The starting design is a 63-residue, three-helix minibinder against a ribosomal protein S18 acetylase RimI-like enzyme from Pseudomonadota.

Starting design: MKTWFERMKEKGDRKIREVRENIDSLSPEERESYKAFFWFYRKFIGSLDPEEREEIREILALL

Target: MQHNSLPGHSSHELEIRRARIEDCVALRALLIDTYRGTWLPQLSVEAAEAFEREDHLGQYVNEAWEQFWIAARDQQVCGMVHWRDDFIEALHVSRTHQGMGIGSRLLELAEQQMAAASVRLFRLETDTFNTQSLAFYRKHGYQEIDRYPDTEWNSDFTTVLMHKQRH

The two are predicted to dock like this:
């Protein structure tokens, strides 16, 4: 059992790679899990039922999975990142795998790939109610540059546009 | 060839027209379906310009 105690053992278990079609079932499950932990409480019961019945997250995976990168631990998809040009469209980590640096690894990969494509300004949006997300991006050098109030459905949450200049 | 982003923008435009044309005849279930779509759309189509955001806000207020 000598090698199981080495520093960095858990980092050797994490795989970061392009998504494959075989990942789509797990990716759908990941996105639904994170939706239920963040957005579901913001929806009326009726809207949540309609959203889940129409499977918008499943459609997103089916249409865009070729653009995703995933994090896997012990053969289990536990995170994903998706960007388009200079904009990070999605970055999600399974709730049971949060706090382990997986989000940082996925964000760093996305930034490296965007930089390799000569993108120098990285942009994303998150929500004011998501204080964990805001703290995460600030830690990684993102700054808020705009807000868009989205007060429909008796919600006070606001979309926050953030950016980071690569140097 | 159309990207995922371009297809989603076209879908959003079509659904806006559907709501404006049919608002007085939409069932409660149809209204909730449009609300769910526009909430997803606004959250997943990043960088909407102010005019697009206002149009979606107006649609959601009708529903």
């Amino acid at each position: 059992m000598q090698h199981n105690s080495l520093p960095g053992h858990s980092s050797h278990e994490l795989e970061i790679r392009r998504a494959r079609i075989e990942d789509c079932v797990a990716l759908r499950a990941l996105l639904i899990d994170t939706y239920r932990g963040t957005w579901l409480p913001q929806l009326s019961v009726e809207a949540a039922e309609a959203f889940e019945r129409e499977d918008h997250l499943g459609q997103y995976v089916n249409e865009a999975w070729e653009q995703f990168w995933i994090a896997a631990r012990d053969q289990q998809v536990c995170g994903m990142v998706h960007w388009r040009d200079d904009f990070i469209e999605a970055l999600h980590v399974s709730r049971t795998h949060q706090g382990m640096g997986i989000g940082s690894r996925l964000l760093e990969l996305a930034e490296q790939q965007m930089a390799a494509a000569s993108v120098r300004l990285f942009r994303l949006e998150t929500d004011t109610f998501n204080t964990q997300s805001l703290a995460f991006y600030r830690k990684h050098g993102y700054q808020e540059i705009d807000r868009y109030p989205d007060t429909e459905w008796n919600s006070d949450f606001t979309t926050v546009l953030m950016h980071k200049q690569r140097h | 060839m159309k990207t995922w982003f371009e297809r989603m923008k076209e879908k959003g435009d079509r659904k806006i027209r559907e709501v404006r044309e049919n608002i007085d005849s939409l069932s409660p279930e149809e209204r909730e379906s449009y609300k769910a779509f526009f909430w997803f759309y606004r959250k997943f189509i990043g960088s909407l310009d102010p005019e697009e955001r206002e149009e979606i806000r107006e649609i959601l207020a009708l529903l």

The binder's second helix supplies most of the interface. Its Trp39, Phe40 and Phe44 meet a largely hydrophobic surface, while its Arg42 and Lys43 face an acidic patch. Nothing here has been made or tested, so all structures and binding effects are predictions. Each step mutates the baseline, the best binder so far.

## Step 1: Glu29 and Glu32

Problem: Glu29 forms a salt bridge with target Arg53; Glu32 touches target Glu46 and hydrogen-bonds to the target's Ala47 backbone. What happens with glutamine in place of Glu29 and lysine in place of Glu32?

Solution: Predicted binding gets much weaker, and no reliable pose emerges. Losing the salt bridge may contribute, but the two effects cannot be separated.

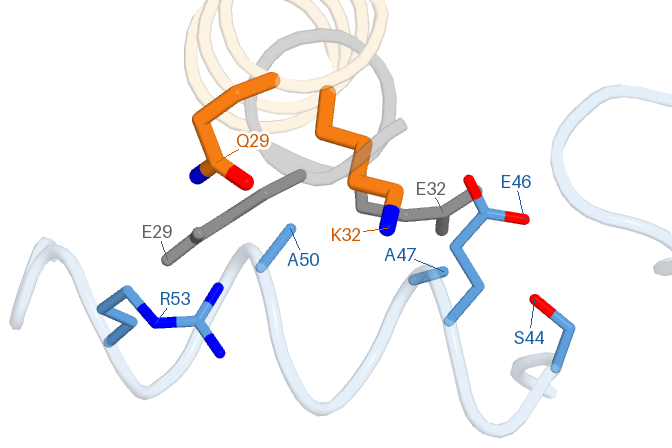
Gln29 and Lys32 near target Glu46, Ala47 and Arg53, with old side chains gray, new ones orange and target residues blue. Here and below, any dashes link polar atoms that lie close in one sampled model; the text counts only contacts that most of the models share.

## Step 2: Glu32 and Lys43

Problem: Glu32 lies against target Glu46, while Lys43 pairs with target Asp127 and Asp150. How do arginine in place of Glu32 and isoleucine in place of Lys43 affect the bound state?

Solution: The modelled complex is greatly destabilised, leaving the binder's placement uncertain. Isoleucine cannot form lysine's salt bridges, a plausible cost, though arginine may also hurt.

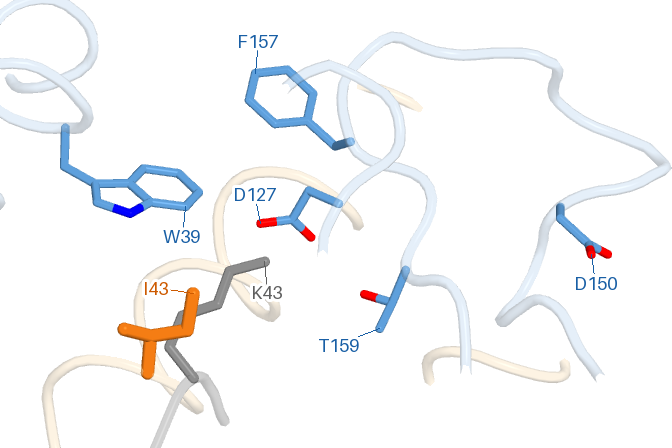
Isoleucine in place of Lys43, near target Asp127, Asp150 and Thr159.

## Step 3: Glu32 and Phe37

Problem: Glu32 bonds to the target's Ala47 backbone, and Phe37 rests on target His56. Do histidine in place of Glu32 and tryptophan in place of Phe37 help, or are they a liability?

Solution: They are a predicted liability. His32 touches target Glu46 and Trp37 meets target His56, but the backbone bond disappears, as does one from binder Lys11 to target Gln59. These losses may explain the decline.

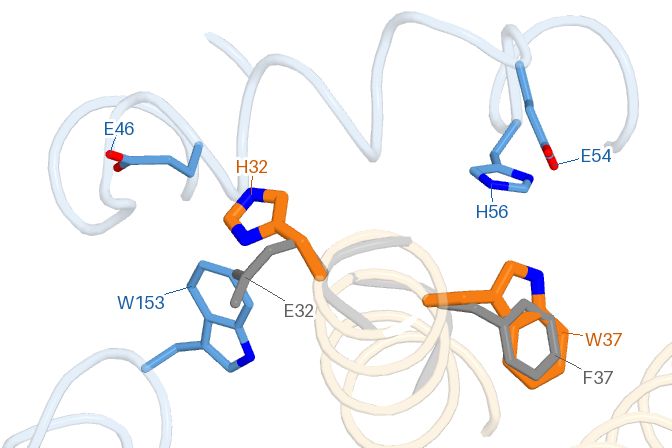
His32 and Trp37 near target Glu46 and His56, with the old binder overlaid on the new pose.

## Step 4: Gly46 and Ser47

Problem: In the loop after the second helix, Gly46 grazes the target, while Ser47 touches target Phe87 and bonds through its backbone to target Glu125. What do tyrosine in place of Gly46 and isoleucine in place of Ser47 do?

Solution: They impair predicted binding. Both contact target Phe87, but the hydrogen bond is gone, suggesting that added bulk is a poor exchange here.

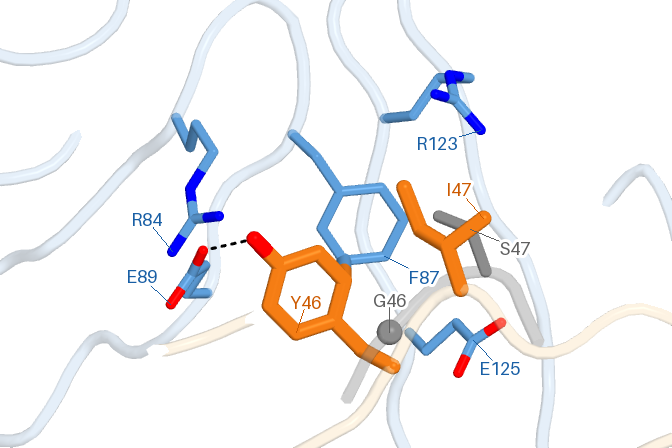
Tyr46 and Ile47 near target Phe87, Glu89 and Glu125.

## Step 5: Trp39 and Leu60

Problem: Binder Trp39 sits among target Trp39, Leu43, Trp153 and Phe157; Leu60, in the third helix, hardly reaches target Glu152. What happens with phenylalanine in place of Trp39 and methionine in place of Leu60?

Solution: Predicted binding improves, and both mutations enter the baseline. Phe39 keeps those neighbours and adds target Phe51, Met60 settles against target Glu152, and binder Phe40 gains target Tyr60. The smaller ring may fit better, though either mutation could be responsible.

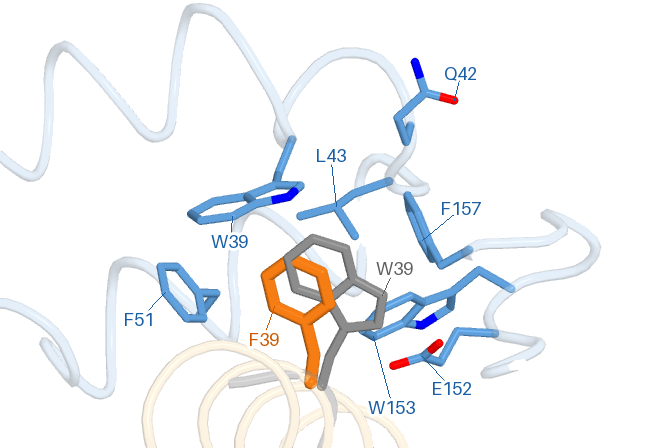
Phenylalanine in place of binder Trp39, among target Trp39, Leu43, Phe51 and Trp153.

## Step 6: Glu32

Problem: Glu32 contacts target Glu46 and Ala47. How does alanine in place of Glu32 affect the bound state?

Solution: Its computed stability is about the same, so the baseline stands. Ala32 still touches target Glu46 without the hydrogen bond to target Ala47, suggesting that this bond is dispensable.

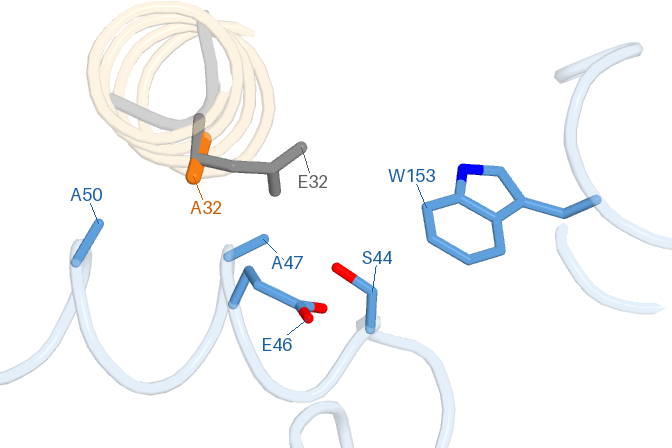
Alanine in place of Glu32, beside target Glu46 and Ala47.

## Step 7: Arg57

Problem: Arg57, in the third helix, hydrogen-bonds to the backbone of target Pro149. Is valine in place of Arg57 an improvement or a liability?

Solution: It is a predicted liability. Valine only brushes that proline, and its short, nonpolar side chain cannot supply the bond, which probably accounts for the loss.

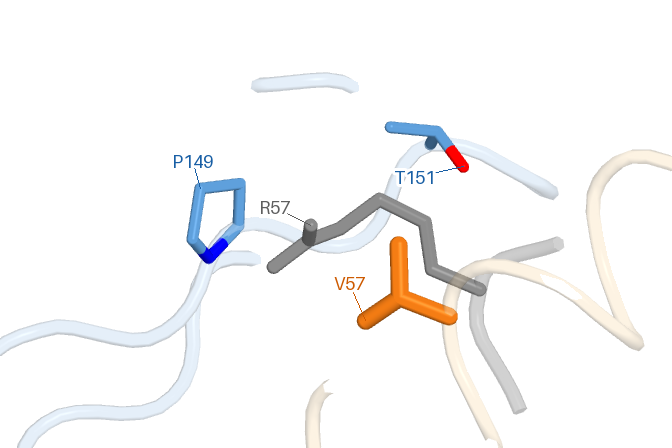
Valine in place of Arg57, near target Pro149 and Thr151.

## Step 8: Arg7 and Phe39

Problem: Arg7, in the first helix, grazes target Glu63, while Phe39 occupies the target's aromatic cluster. What do alanine in place of Arg7 and glutamine in place of Phe39 do?

Solution: They severely impair predicted binding, with no convincing pose. A polar amide probably suits this hydrophobic site poorly, although losing Arg7 may matter too.

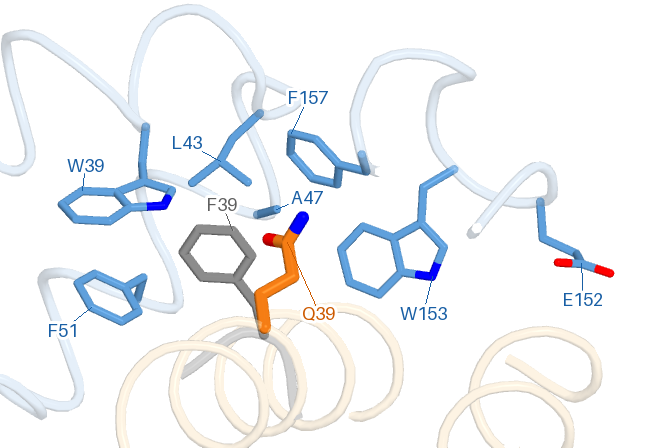
Glutamine in place of Phe39, among target Trp39, Phe51, Trp153 and Phe157.

## Step 9: Arg7 and Phe40

Problem: Arg7 skims target Glu63; Phe40 nestles against target Phe51, His56, Leu57 and Tyr60. What happens with glutamine in place of Arg7 and valine in place of Phe40?

Solution: Binding is expected to be far weaker, and the binder cannot be placed reliably. Valine may be too short for the pocket and is less suited to a helix, but its effect is not isolated.

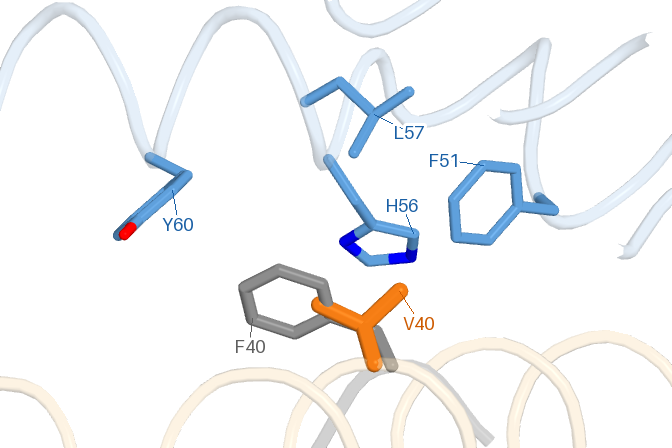
Valine in place of Phe40, near target Phe51, His56, Leu57 and Tyr60.

## Step 10: Ala36 and Phe40

Problem: Ala36 lies against target Ala50 and Phe51, and Phe40 fills the adjoining pocket. How do aspartate in place of Ala36 and methionine in place of Phe40 affect the bound state?

Solution: It is strongly destabilised in the prediction, with no trustworthy pose. Burying a charge and removing an aromatic ring are both plausible causes.

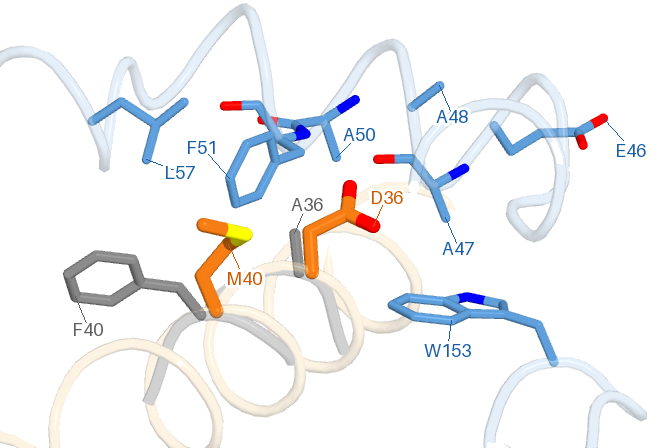
Asp36 and Met40 overlaid on the earlier design's pose, near target Ala50, Phe51 and Leu57.

## Step 11: Phe37 and Met60

Problem: Phe37 touches target His56, and Met60 touches target Glu152. Do tyrosine in place of Phe37 and leucine in place of Met60 help or hinder?

Solution: They hinder predicted binding. Both keep their partners, while binder Glu32 loses a hydrogen bond that seems dispensable in step 6. The contacts do not explain this result.

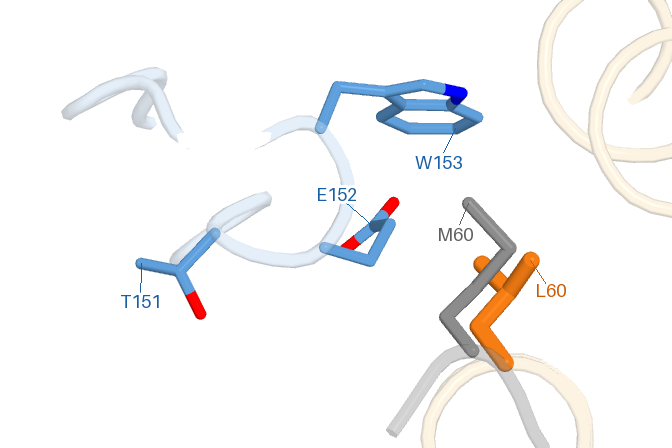
Leucine in place of Met60, near target Glu152 and Trp153.

## Step 12: Phe39 and Arg42

Problem: Phe39 sits in the aromatic cluster, and Arg42 forms salt bridges with target Asp150 and Glu152. What do tryptophan in place of Phe39 and glutamate in place of Arg42 do?

Solution: They greatly impair modelled binding. Tryptophan still finds hydrophobic partners, but Glu42 brings negative charge close to target Asp150. Repulsion is a likely contributor, alongside any cost of restoring the larger ring.

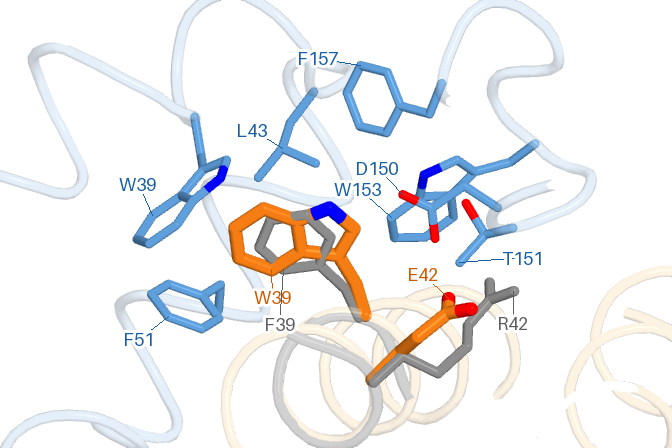
Binder Trp39 and Glu42 near target Phe51, Asp150 and Trp153.

## Step 13: Phe5

Problem: Phe5, in the first helix, leans on target Arg84. What happens with glutamine in place of Phe5?

Solution: Predicted binding gets weaker. Gln5 keeps that contact and hydrogen-bonds to target Gln67, while binder Trp4 loses touch with target Glu89. An aromatic ring against arginine may be worth more than the new bond.

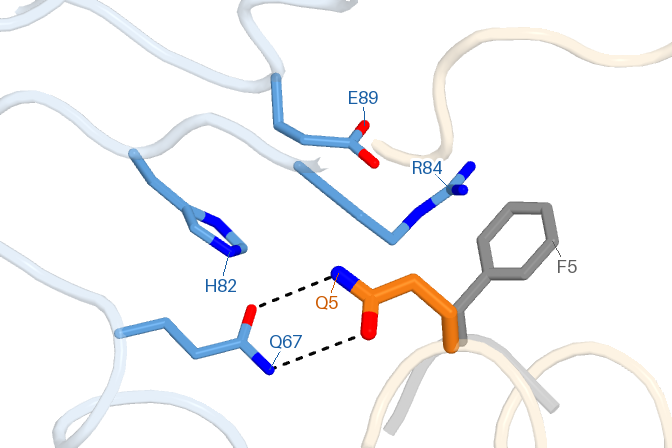
Glutamine in place of Phe5, near target Gln67 and Arg84.

## Step 14: Phe40 and Arg42

Problem: Phe40 fills the pocket by target Leu57, and Arg42 pairs with target Asp150 and Glu152. How do leucine in place of Phe40 and histidine in place of Arg42 affect the bound state?

Solution: The computed complex is greatly destabilised, and its arrangement is uncertain. Leucine may underfill the pocket, while the shorter, mostly neutral histidine probably cannot sustain the salt bridges.

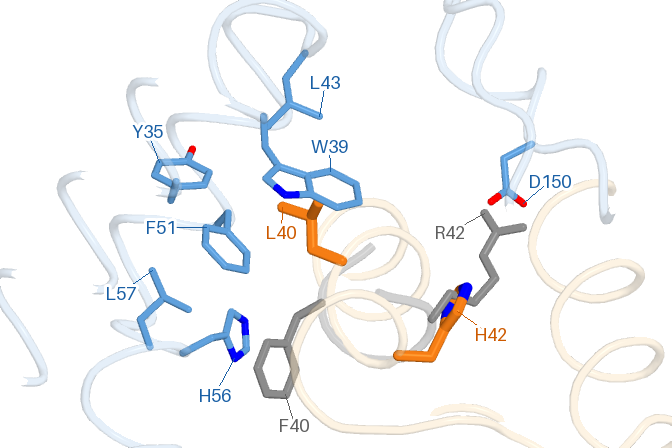
Leu40 and His42 near target Phe51, Leu57 and Asp150.

## Step 15: Ile45

Problem: Ile45, in the loop, makes only glancing contact with target Glu89. Does valine in place of Ile45 improve binding, or is it a liability?

Solution: It improves predicted binding and joins the baseline. Val45 merely grazes target Phe87 and Glu89, so the contacts offer no clear reason.

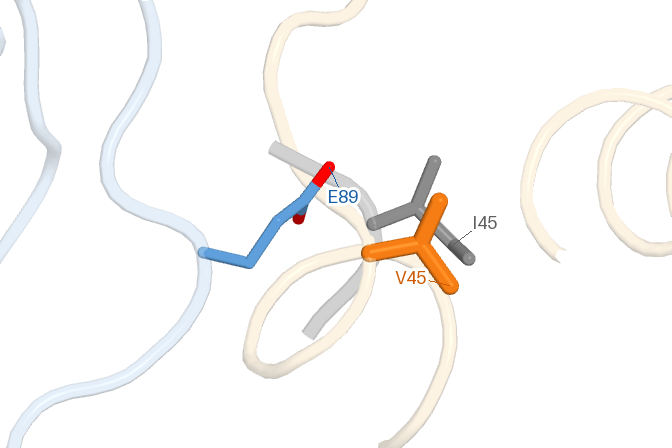
Valine in place of Ile45, near target Glu89.

## Step 16: Glu32 and Arg53

Problem: Glu32 now hydrogen-bonds to target Trp153. Binder Arg53, in the third helix, pairs with target Glu125 and Asp150 and rests on target Tyr148. What do alanine in place of Glu32 and lysine in place of Arg53 do?

Solution: They enhance predicted binding, and both are kept. Ala32 touches target Glu46, and Lys53 retains target Glu125 and Tyr148. Binder Arg42 gains a salt bridge to target Glu125, Phe44 reaches target Tyr60, and the Gly46 backbone bonds to target Glu89, though some other contacts lapse. Alanine alone is neutral on an earlier baseline, so lysine or the combination may allow a better overall fit.

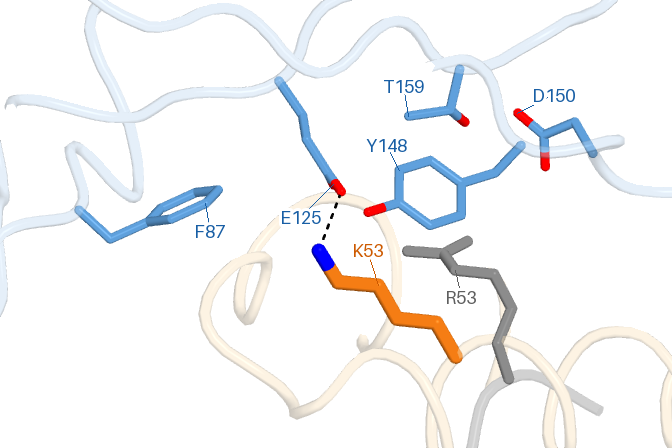
Lysine in place of binder Arg53, near target Glu125, Tyr148 and Asp150.

## Step 17: Gly46

Problem: The Gly46 backbone hydrogen-bonds to target Glu89. What happens with alanine in place of Gly46?

Solution: Predicted binding is roughly unchanged, and glycine stays. Ala46 keeps the bond and adds contact with target Phe87 and Glu125, so a methyl group seems to fit without clear benefit.

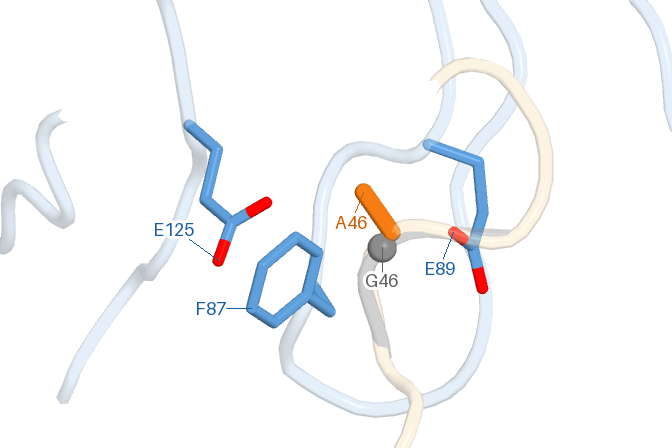
Alanine in place of Gly46, near target Phe87, Glu89 and Glu125.

## The resulting design

The best design comes from step 16 and is predicted to bind far better than the start, with a confidently modelled interface. Its new residues are Ala32, Phe39, Val45, Lys53 and Met60.

Final design: MKTWFERMKEKGDRKIREVRENIDSLSPEERASYKAFFFFYRKFVGSLDPEEKEEIREIMALL

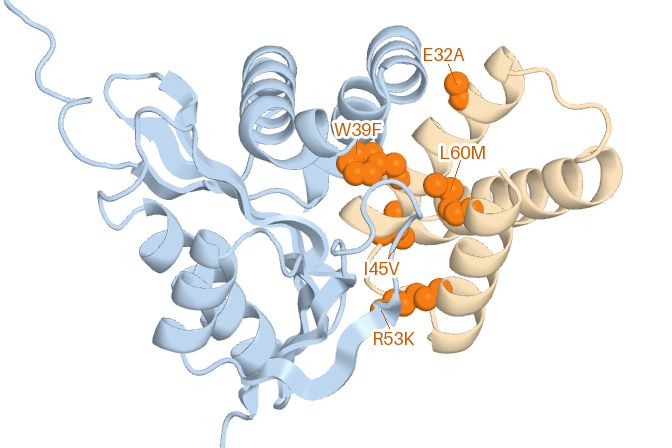
The final complex, with the target pale blue, the binder pale orange and side chains changed from the start as orange spheres.

## What the target wants

The predictions favor an aromatic face on the binder's second helix: Phe39 against target Trp39, Phe51 and Trp153, and Phe40 and Phe44 against target Leu57 and Tyr60, with small Ala36 and aromatic Phe37 alongside. Binder Trp4 and Phe5 extend this packing from the first helix.

They also favor positive side chains at binder positions 42, 43 and 53, facing target Glu125, Asp127 and Asp150, and arginine over valine at binder position 57. Elsewhere on the binder, alanine suffices at 32, and the loop does best with Val45, glycine or alanine at 46, and Ser47.

Designs fare worst in the predictions when they lose a ring at 39 or 40, put aspartate at 36, remove positive charge at 42 or 43, or add it at 32. These warnings all come from paired mutations, as does the milder one against bulk at 46 and 47, so each position's share remains uncertain.